The target is a putative pre-16S rRNA nuclease from Actinomycetota.

Target sequence: MIIQGSRLAIDYGDRRIGVAKSDNSRLIASPLMTLDDAQSLEQISFRIKEIAQANFVTVIYVGLPLHLSGSQGSSSDKARAFAGVLLQTMPEGISVRLLDERLTTTSALQDLRRTGQKSSKENIDQLAAVKILEFALEIERTSGELAGHEVR

Starting minibinder sequence: SEEARRELRGPAFHLREYMEEFRRARAAGDEFALEYSADTAVKYVERIAEKYGDEELARLAREAREAHERGDYGRVDEKLEEALRALEALQ

The predicted pose of the binder on its target:
Amino acid sequence: MIIQGSRLAIDYGDRRIGVAKSDNSRLIASPLMTLDDAQSLEQISFRIKEIAQANFVTVIYVGLPLHLSGSQGSSSDKARAFAGVLLQTMPEGISVRLLDERLTTTSALQDLRRTGQKSSKENIDQLAAVKILEFALEIERTSGELAGHEVR
Amino acid sequence: SEEARRELRGPAFHLREYMEEFRRARAAGDEFALEYSADTAVKYVERIAEKYGDEELARLAREAREAHERGDYGRVDEKLEEALRALEALQ
């Protein structure tokens, strides 16, 4: 039986962090906010803890940016490090999972191009987080299991 | 209790959140946020209607979607409000 509650997804970028959340029944992923990386990882993780508790979140998905060849780079190292700090900050009952971004179906940039307008960089980061979460929710629905890999 | 608090955040609570974002975007004249938030709110009603097999919500979602497609955001708001009232009556 898959754990209930809402989900968060995080697009951890070099300069900005996009955050998306689901409803309690995990029917919709929606953008929530963008966080500035000028704060320390601990400050960012604490802010996410507040958001997670306020929204009754039980699983946090962190996007893992991998090259198409499957090789890792500095961006994936940063996402893994962030996920580790995030786990250390979260209370019991909130798990953190890494999710391979290569498997998302629609880029945030393509969605913005459909509107015919340029959006702020904050919107692009939040939409990327929405795509991570949409993919995770689809896996949960089709497999009955949580997506990605648990952080320990 | 945590479980009781989760039950208080049912479909009506979430639709209210999406509608607040939609109304905020409309008031601000932010065309991208307006189109995106309207789509999100309408999609939520579509999925709730499907989950519960509710014909009234399905009809309201169709009307809201049609209004969204033609840029009639006043009509979108009207149909979302009707959907919210229907959800509140069920909770």

Every structure and binding outcome described here comes from computation, not from measurement.

The first design puts leucine in place of Glu2 and methionine in place of Arg9, both in the binder's first helix. Both original residues lie against the target's Phe56, and Arg9 also makes backbone hydrogen bonds with Asn24 and Ala54. Together, the substitutions are predicted to improve binding, and this design becomes the incumbent, the one to beat. Leu2 and Met9 still touch Phe56, and Met9 keeps the bond to Asn24, loses the one to Ala54 and reaches Asn55. Nonpolar side chains probably suit an aromatic neighbor better than charged ones do, though we cannot divide the credit between them.

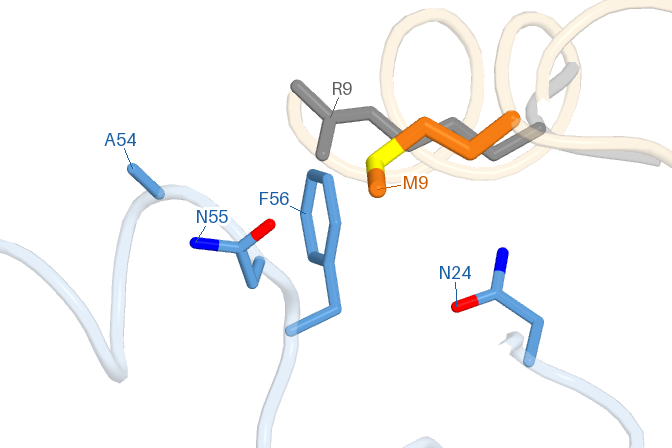
Methionine in place of Arg9, near Asn24, Ala54, Asn55 and Phe56, with the old side chain gray, the new one orange and target residues blue. Throughout, dashed lines are the polar contacts of just the one model drawn; some don't hold up in repeat predictions, and the text doesn't count them.

Next we take tyrosine in place of Phe32 and alanine in place of Arg47, both in the third helix. Phe32 rests on the target's Leu112 and Leu127. Arg47 touches the target's Leu27 and hydrogen-bonds to its backbone, but sits near the like charge of the target's Arg141. The pair is predicted to be neutral, so the incumbent stays. Tyr32 keeps Leu127, and Ala47 still touches Leu27. Losing the hydrogen bond may be offset by relief from charge repulsion.

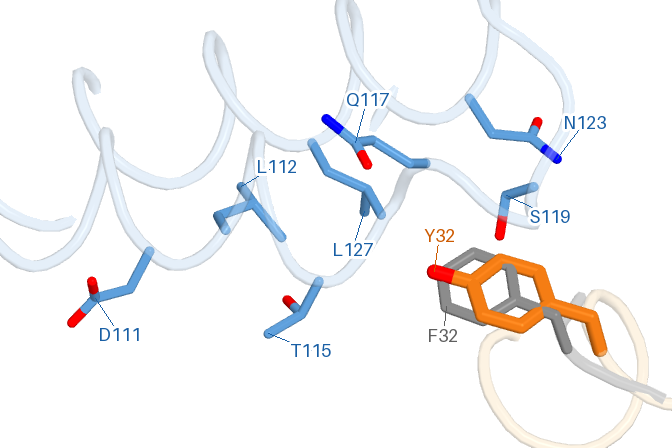
Tyrosine in place of Phe32, with target residues including Leu112, Thr115 and Leu127.

Further along that helix, consider histidine in place of Lys51. The lysine hydrogen-bonds to the target's Ser25 and leans on Leu27, both in one loop. This substitution is predicted to weaken binding greatly and is dropped. Histidine keeps the Leu27 contact but loses the bond to Ser25, which suggests that the lysine's long reach and terminal amine matter here.

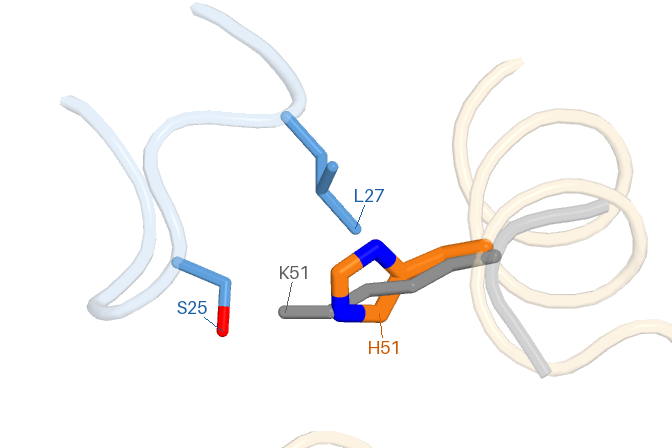
Histidine in place of Lys51, beside the target's Ser25 and Leu27.

In the second helix we try leucine in place of His14, which sits against the target's Asp23 and hydrogen-bonds to the backbone of Asn24. The change is expected to reduce affinity sharply, and the incumbent stands. No reliable bound arrangement emerges, so we have no new contacts to read. A plausible explanation is that leucine offers this polar loop no hydrogen-bonding partner.

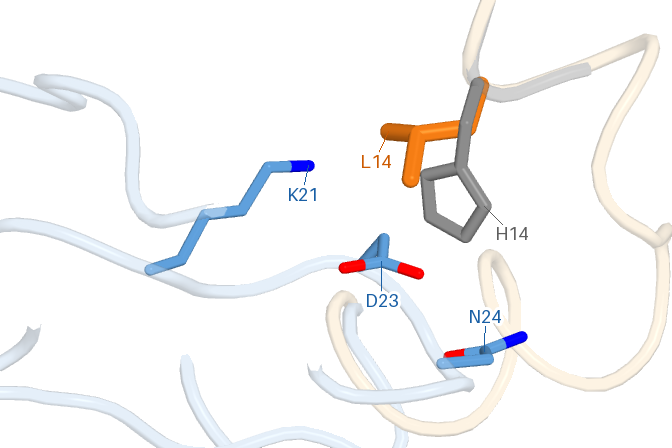
Leucine in place of His14, overlaid on the earlier design's pose, near the target's Lys21, Asp23 and Asn24.

Now take phenylalanine in place of Arg6 with glutamine in place of Arg47. Arg6, in the first helix, only grazes the target's Asn24 and Phe56, while Arg47 has its contact and hydrogen bond with Leu27. The combination is predicted to be deleterious and is not kept. Phe6 settles against Asn24 and Phe56, and Gln47 touches Leu27 without the bond. The earlier design with Ala47 tolerates losing that bond, so the contacts give no clear explanation, and either substitution could be responsible.

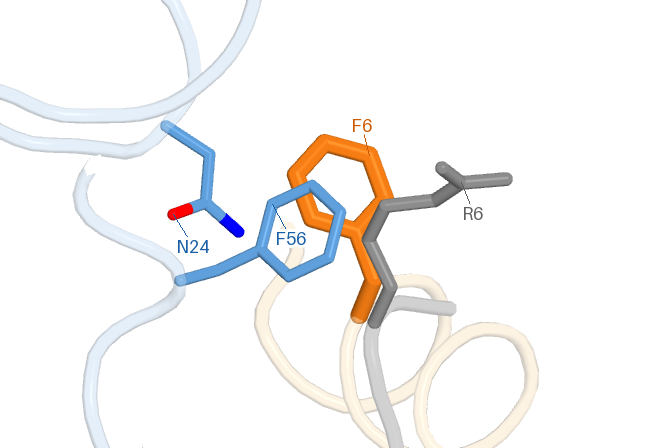
Phenylalanine in place of Arg6, with the target's Asn24 and Phe56.

The next design has asparagine in place of Glu17, a second-helix residue that forms a salt bridge with Lys21 on a target strand. This is predicted to destabilize the complex severely, and we keep the incumbent. Asn17 finds no lasting contact with the target. Being shorter and uncharged, it cannot replace the salt bridge, the likely source of the loss.

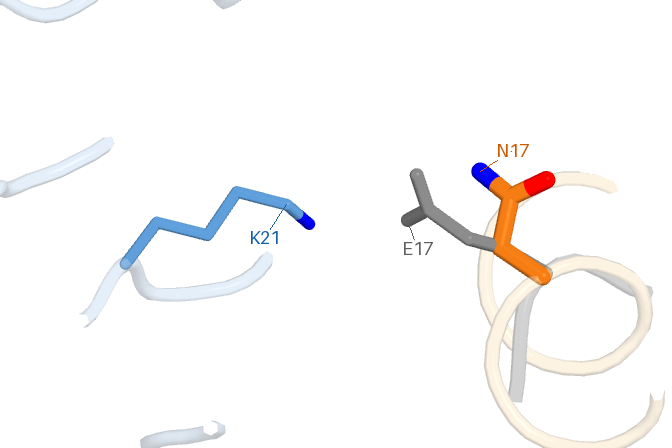
Asparagine in place of Glu17, opposite the target's Lys21.

We then combine arginine in place of Glu17 with glutamine in place of Tyr44. Glu17 pairs with Lys21, and Tyr44, in the third helix, lies across the target's Asp23, Leu27 and Ile28. This design is predicted to impair binding heavily and is set aside. Its placement on the target is too uncertain to interpret. Arginine would bring a positive charge toward Lys21, and glutamine would remove a broad aromatic surface. Either could hurt, and we cannot separate them.

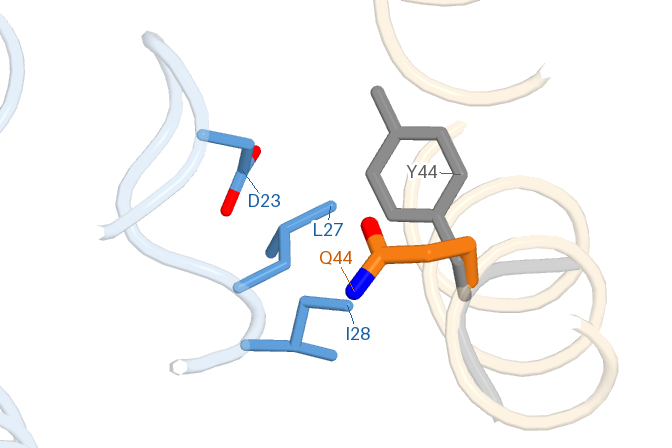
Glutamine in place of Tyr44, overlaid on the earlier design's pose, with the target's Asp23, Leu27 and Ile28.

Here is tyrosine in place of Phe32 on its own, at the position that touches the target's Leu112 and Leu127. Affinity is expected to stay about the same, and the incumbent keeps its phenylalanine. Tyr32 holds on to Leu127 and trades Leu112 for Thr115. The ring probably does the work, with the added hydroxyl making little difference.

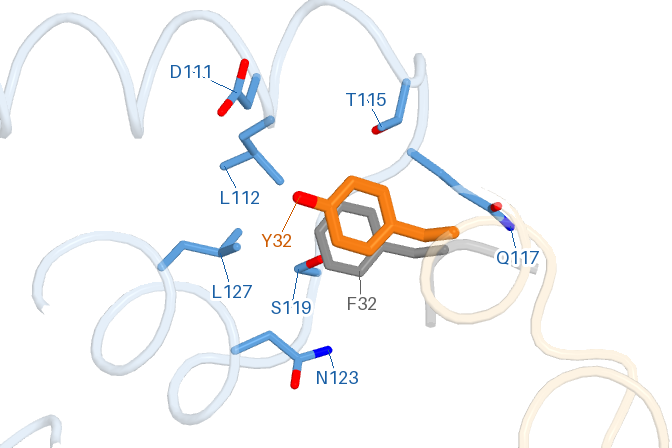
Tyrosine in place of Phe32, shown with the target's Leu112, Thr115, Ser119 and Leu127.

Also in the third helix, we put isoleucine in place of Thr40, which only brushes Ile28 and Ser30 on a target strand. The substitution is expected to enhance affinity, and this design becomes the incumbent. Ile40 now sits against Ser30. Elsewhere, the binder's His14 gains contact with Asn24 and its Phe32 with Ser119, while Met9 loses its bond to Asn24. A larger, nonpolar side chain probably fills space that threonine leaves open.

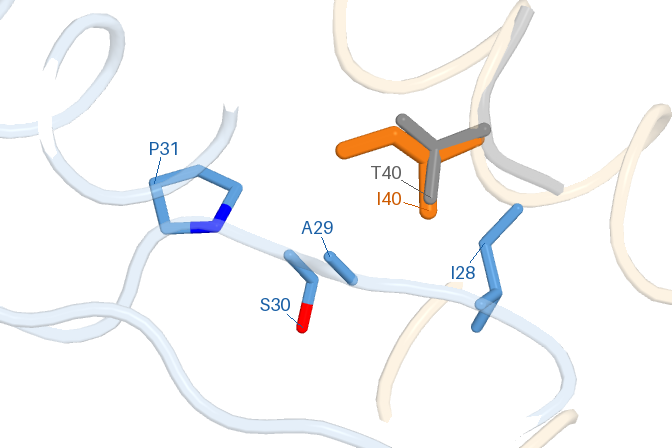
Isoleucine in place of Thr40, beside the target's Ile28, Ala29, Ser30 and Pro31.

On this background we try phenylalanine in place of His14 and histidine in place of Lys51. His14 touches the target's Asp23 and Asn24 and bonds to the Asn24 backbone, while Lys51 bonds to Ser25. The design is predicted to be strongly deleterious and is not carried forward. Phe14 touches the same residues and His51 rests on Leu27, but both hydrogen bonds are gone. This fits a need for polar partners along the loop, although His51 is already unfavorable alone, so the share due to Phe14 is unknown.

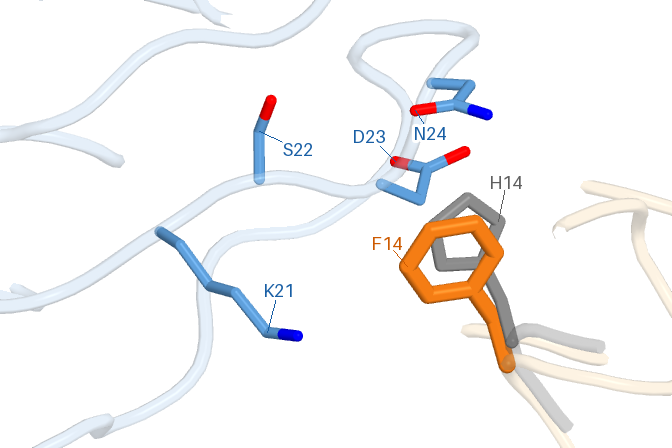
Phenylalanine in place of His14, with the target's Lys21, Ser22, Asp23 and Asn24.

Next comes leucine in place of Ile48, a third-helix residue in contact with the target's Leu27. The exchange is predicted to be neutral, and Ile48 stays. Leu48 makes the same contact, so this spot seems to accept either shape of a similarly sized hydrophobic side chain.

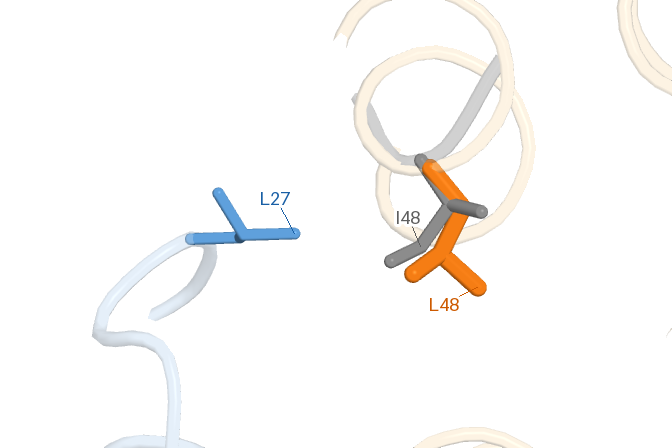
Leucine in place of Ile48, next to the target's Leu27.

Back in the second helix, we place glutamine in place of Tyr18, whose side chain covers the target's Ile28 and Ser30. This is predicted to weaken binding, leaving the incumbent unchanged. Gln18 forms a hydrogen bond to Ser30 but gives up the packing, and the binder's His14 loses its hold on Asn24. The new bond apparently does not make up for the missing ring and the disturbance nearby.

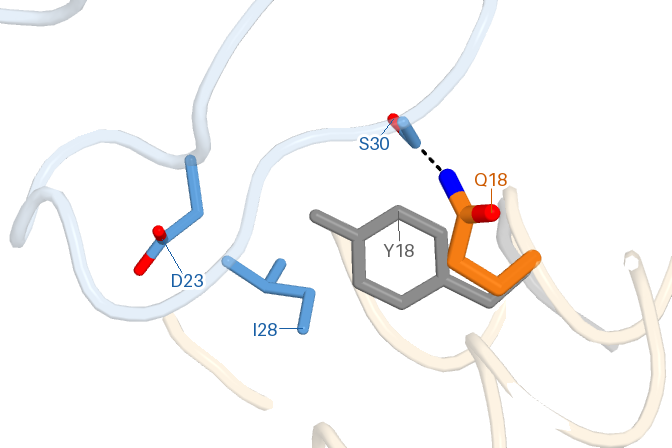
Glutamine in place of Tyr18, with the target's Asp23, Ile28 and Ser30.

Consider now glutamine in place of Glu31, a third-helix residue with no persistent target contact. Binding is predicted to be essentially unchanged, and the substitution is not adopted. Gln31 does not engage the target either, which is presumably why removing the charge matters so little.

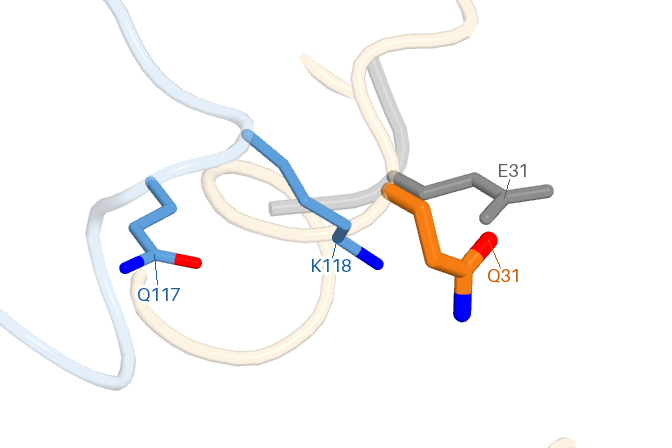
Glutamine in place of Glu31, with the target's Gln117 and Lys118.

We return to histidine in place of Lys51, this time alone in the incumbent that carries Ile40. Lys51 here hydrogen-bonds to the target's Ser25. The substitution is predicted to impair binding and is dropped. His51 again touches Leu27 without bonding to Ser25, and the binder's Tyr44 slips off Leu27. The penalty is smaller than in the earlier background, but it points to the same missing hydrogen bond.

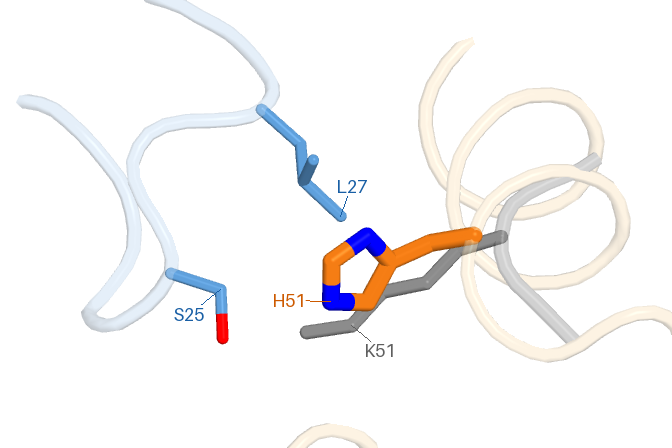
Histidine in place of Lys51, shown with the target's Ser25 and Leu27.

In the loop after the binder's first helix, we try serine in place of Gly10, which makes no regular contact with the target. The complex is predicted to be about as stable as before, so glycine remains. Ser10 also stays clear of the target, and the loop appears to tolerate a small side chain.

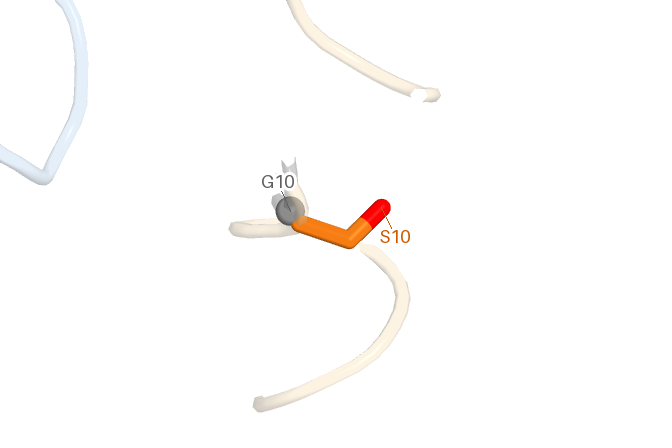
Serine in place of Gly10, with no target residue near enough to be drawn.

Then we take leucine in place of Ile40, which lies against the target's Ser30. This is predicted to be neutral, and the incumbent holds. Leu40 touches both Ile28 and Ser30, while the binder's Phe32 loses Ser119. Since leucine and isoleucine fare alike, the advantage over threonine probably comes from nonpolar bulk more than from a particular branching pattern.

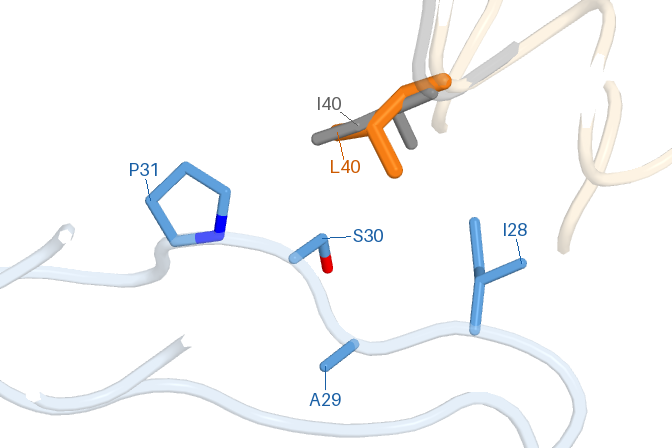
Leucine in place of Ile40, beside the target's Ile28, Ala29, Ser30 and Pro31.

The best design overall therefore carries leucine in place of Glu2, methionine in place of Arg9 and isoleucine in place of Thr40. It is predicted to bind more strongly than the starting design, and its interface is modelled with confidence.

Final sequence: SLEARRELMGPAFHLREYMEEFRRARAAGDEFALEYSADIAVKYVERIAEKYGDEELARLAREAREAHERGDYGRVDEKLEEALRALEALQ

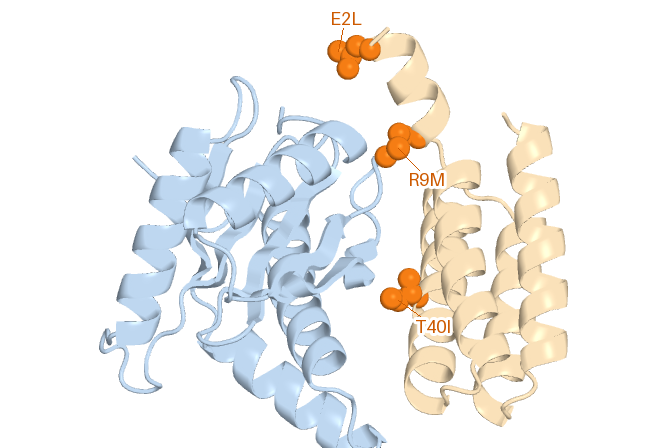
The whole final complex, with the target pale blue, the binder pale orange and the side chains that differ from the start as orange spheres.

So what does this target want from a binder? Along its stretch from Lys21 to Ser25, the predictions favor specific polar partners: the binder's Glu17 for a salt bridge to Lys21, His14 for a hydrogen bond to the Asn24 backbone, and Lys51 for one to Ser25.

Around the target's Leu27, Ile28 and Ser30, they favor packing, with tyrosine at binder position 18 and isoleucine or leucine at 40 and 48. The binder's Tyr44 also covers this patch, though it is never changed alone. On the flanks, leucine at 2 and methionine at 9 are favored as a pair against the target's Phe56, and either phenylalanine or tyrosine at 32 serves against Leu127, which the binder's untested Tyr36 also touches. Positions 10 and 31 tolerate the small changes tried.

The predictions argue against removing the negative charge at 17, putting leucine at 14 or histidine at 51, trading the ring at 18 for glutamine, and combining phenylalanine at 6 with glutamine at 47. In short, they favor keeping the polar anchors and adding nonpolar bulk selectively around them.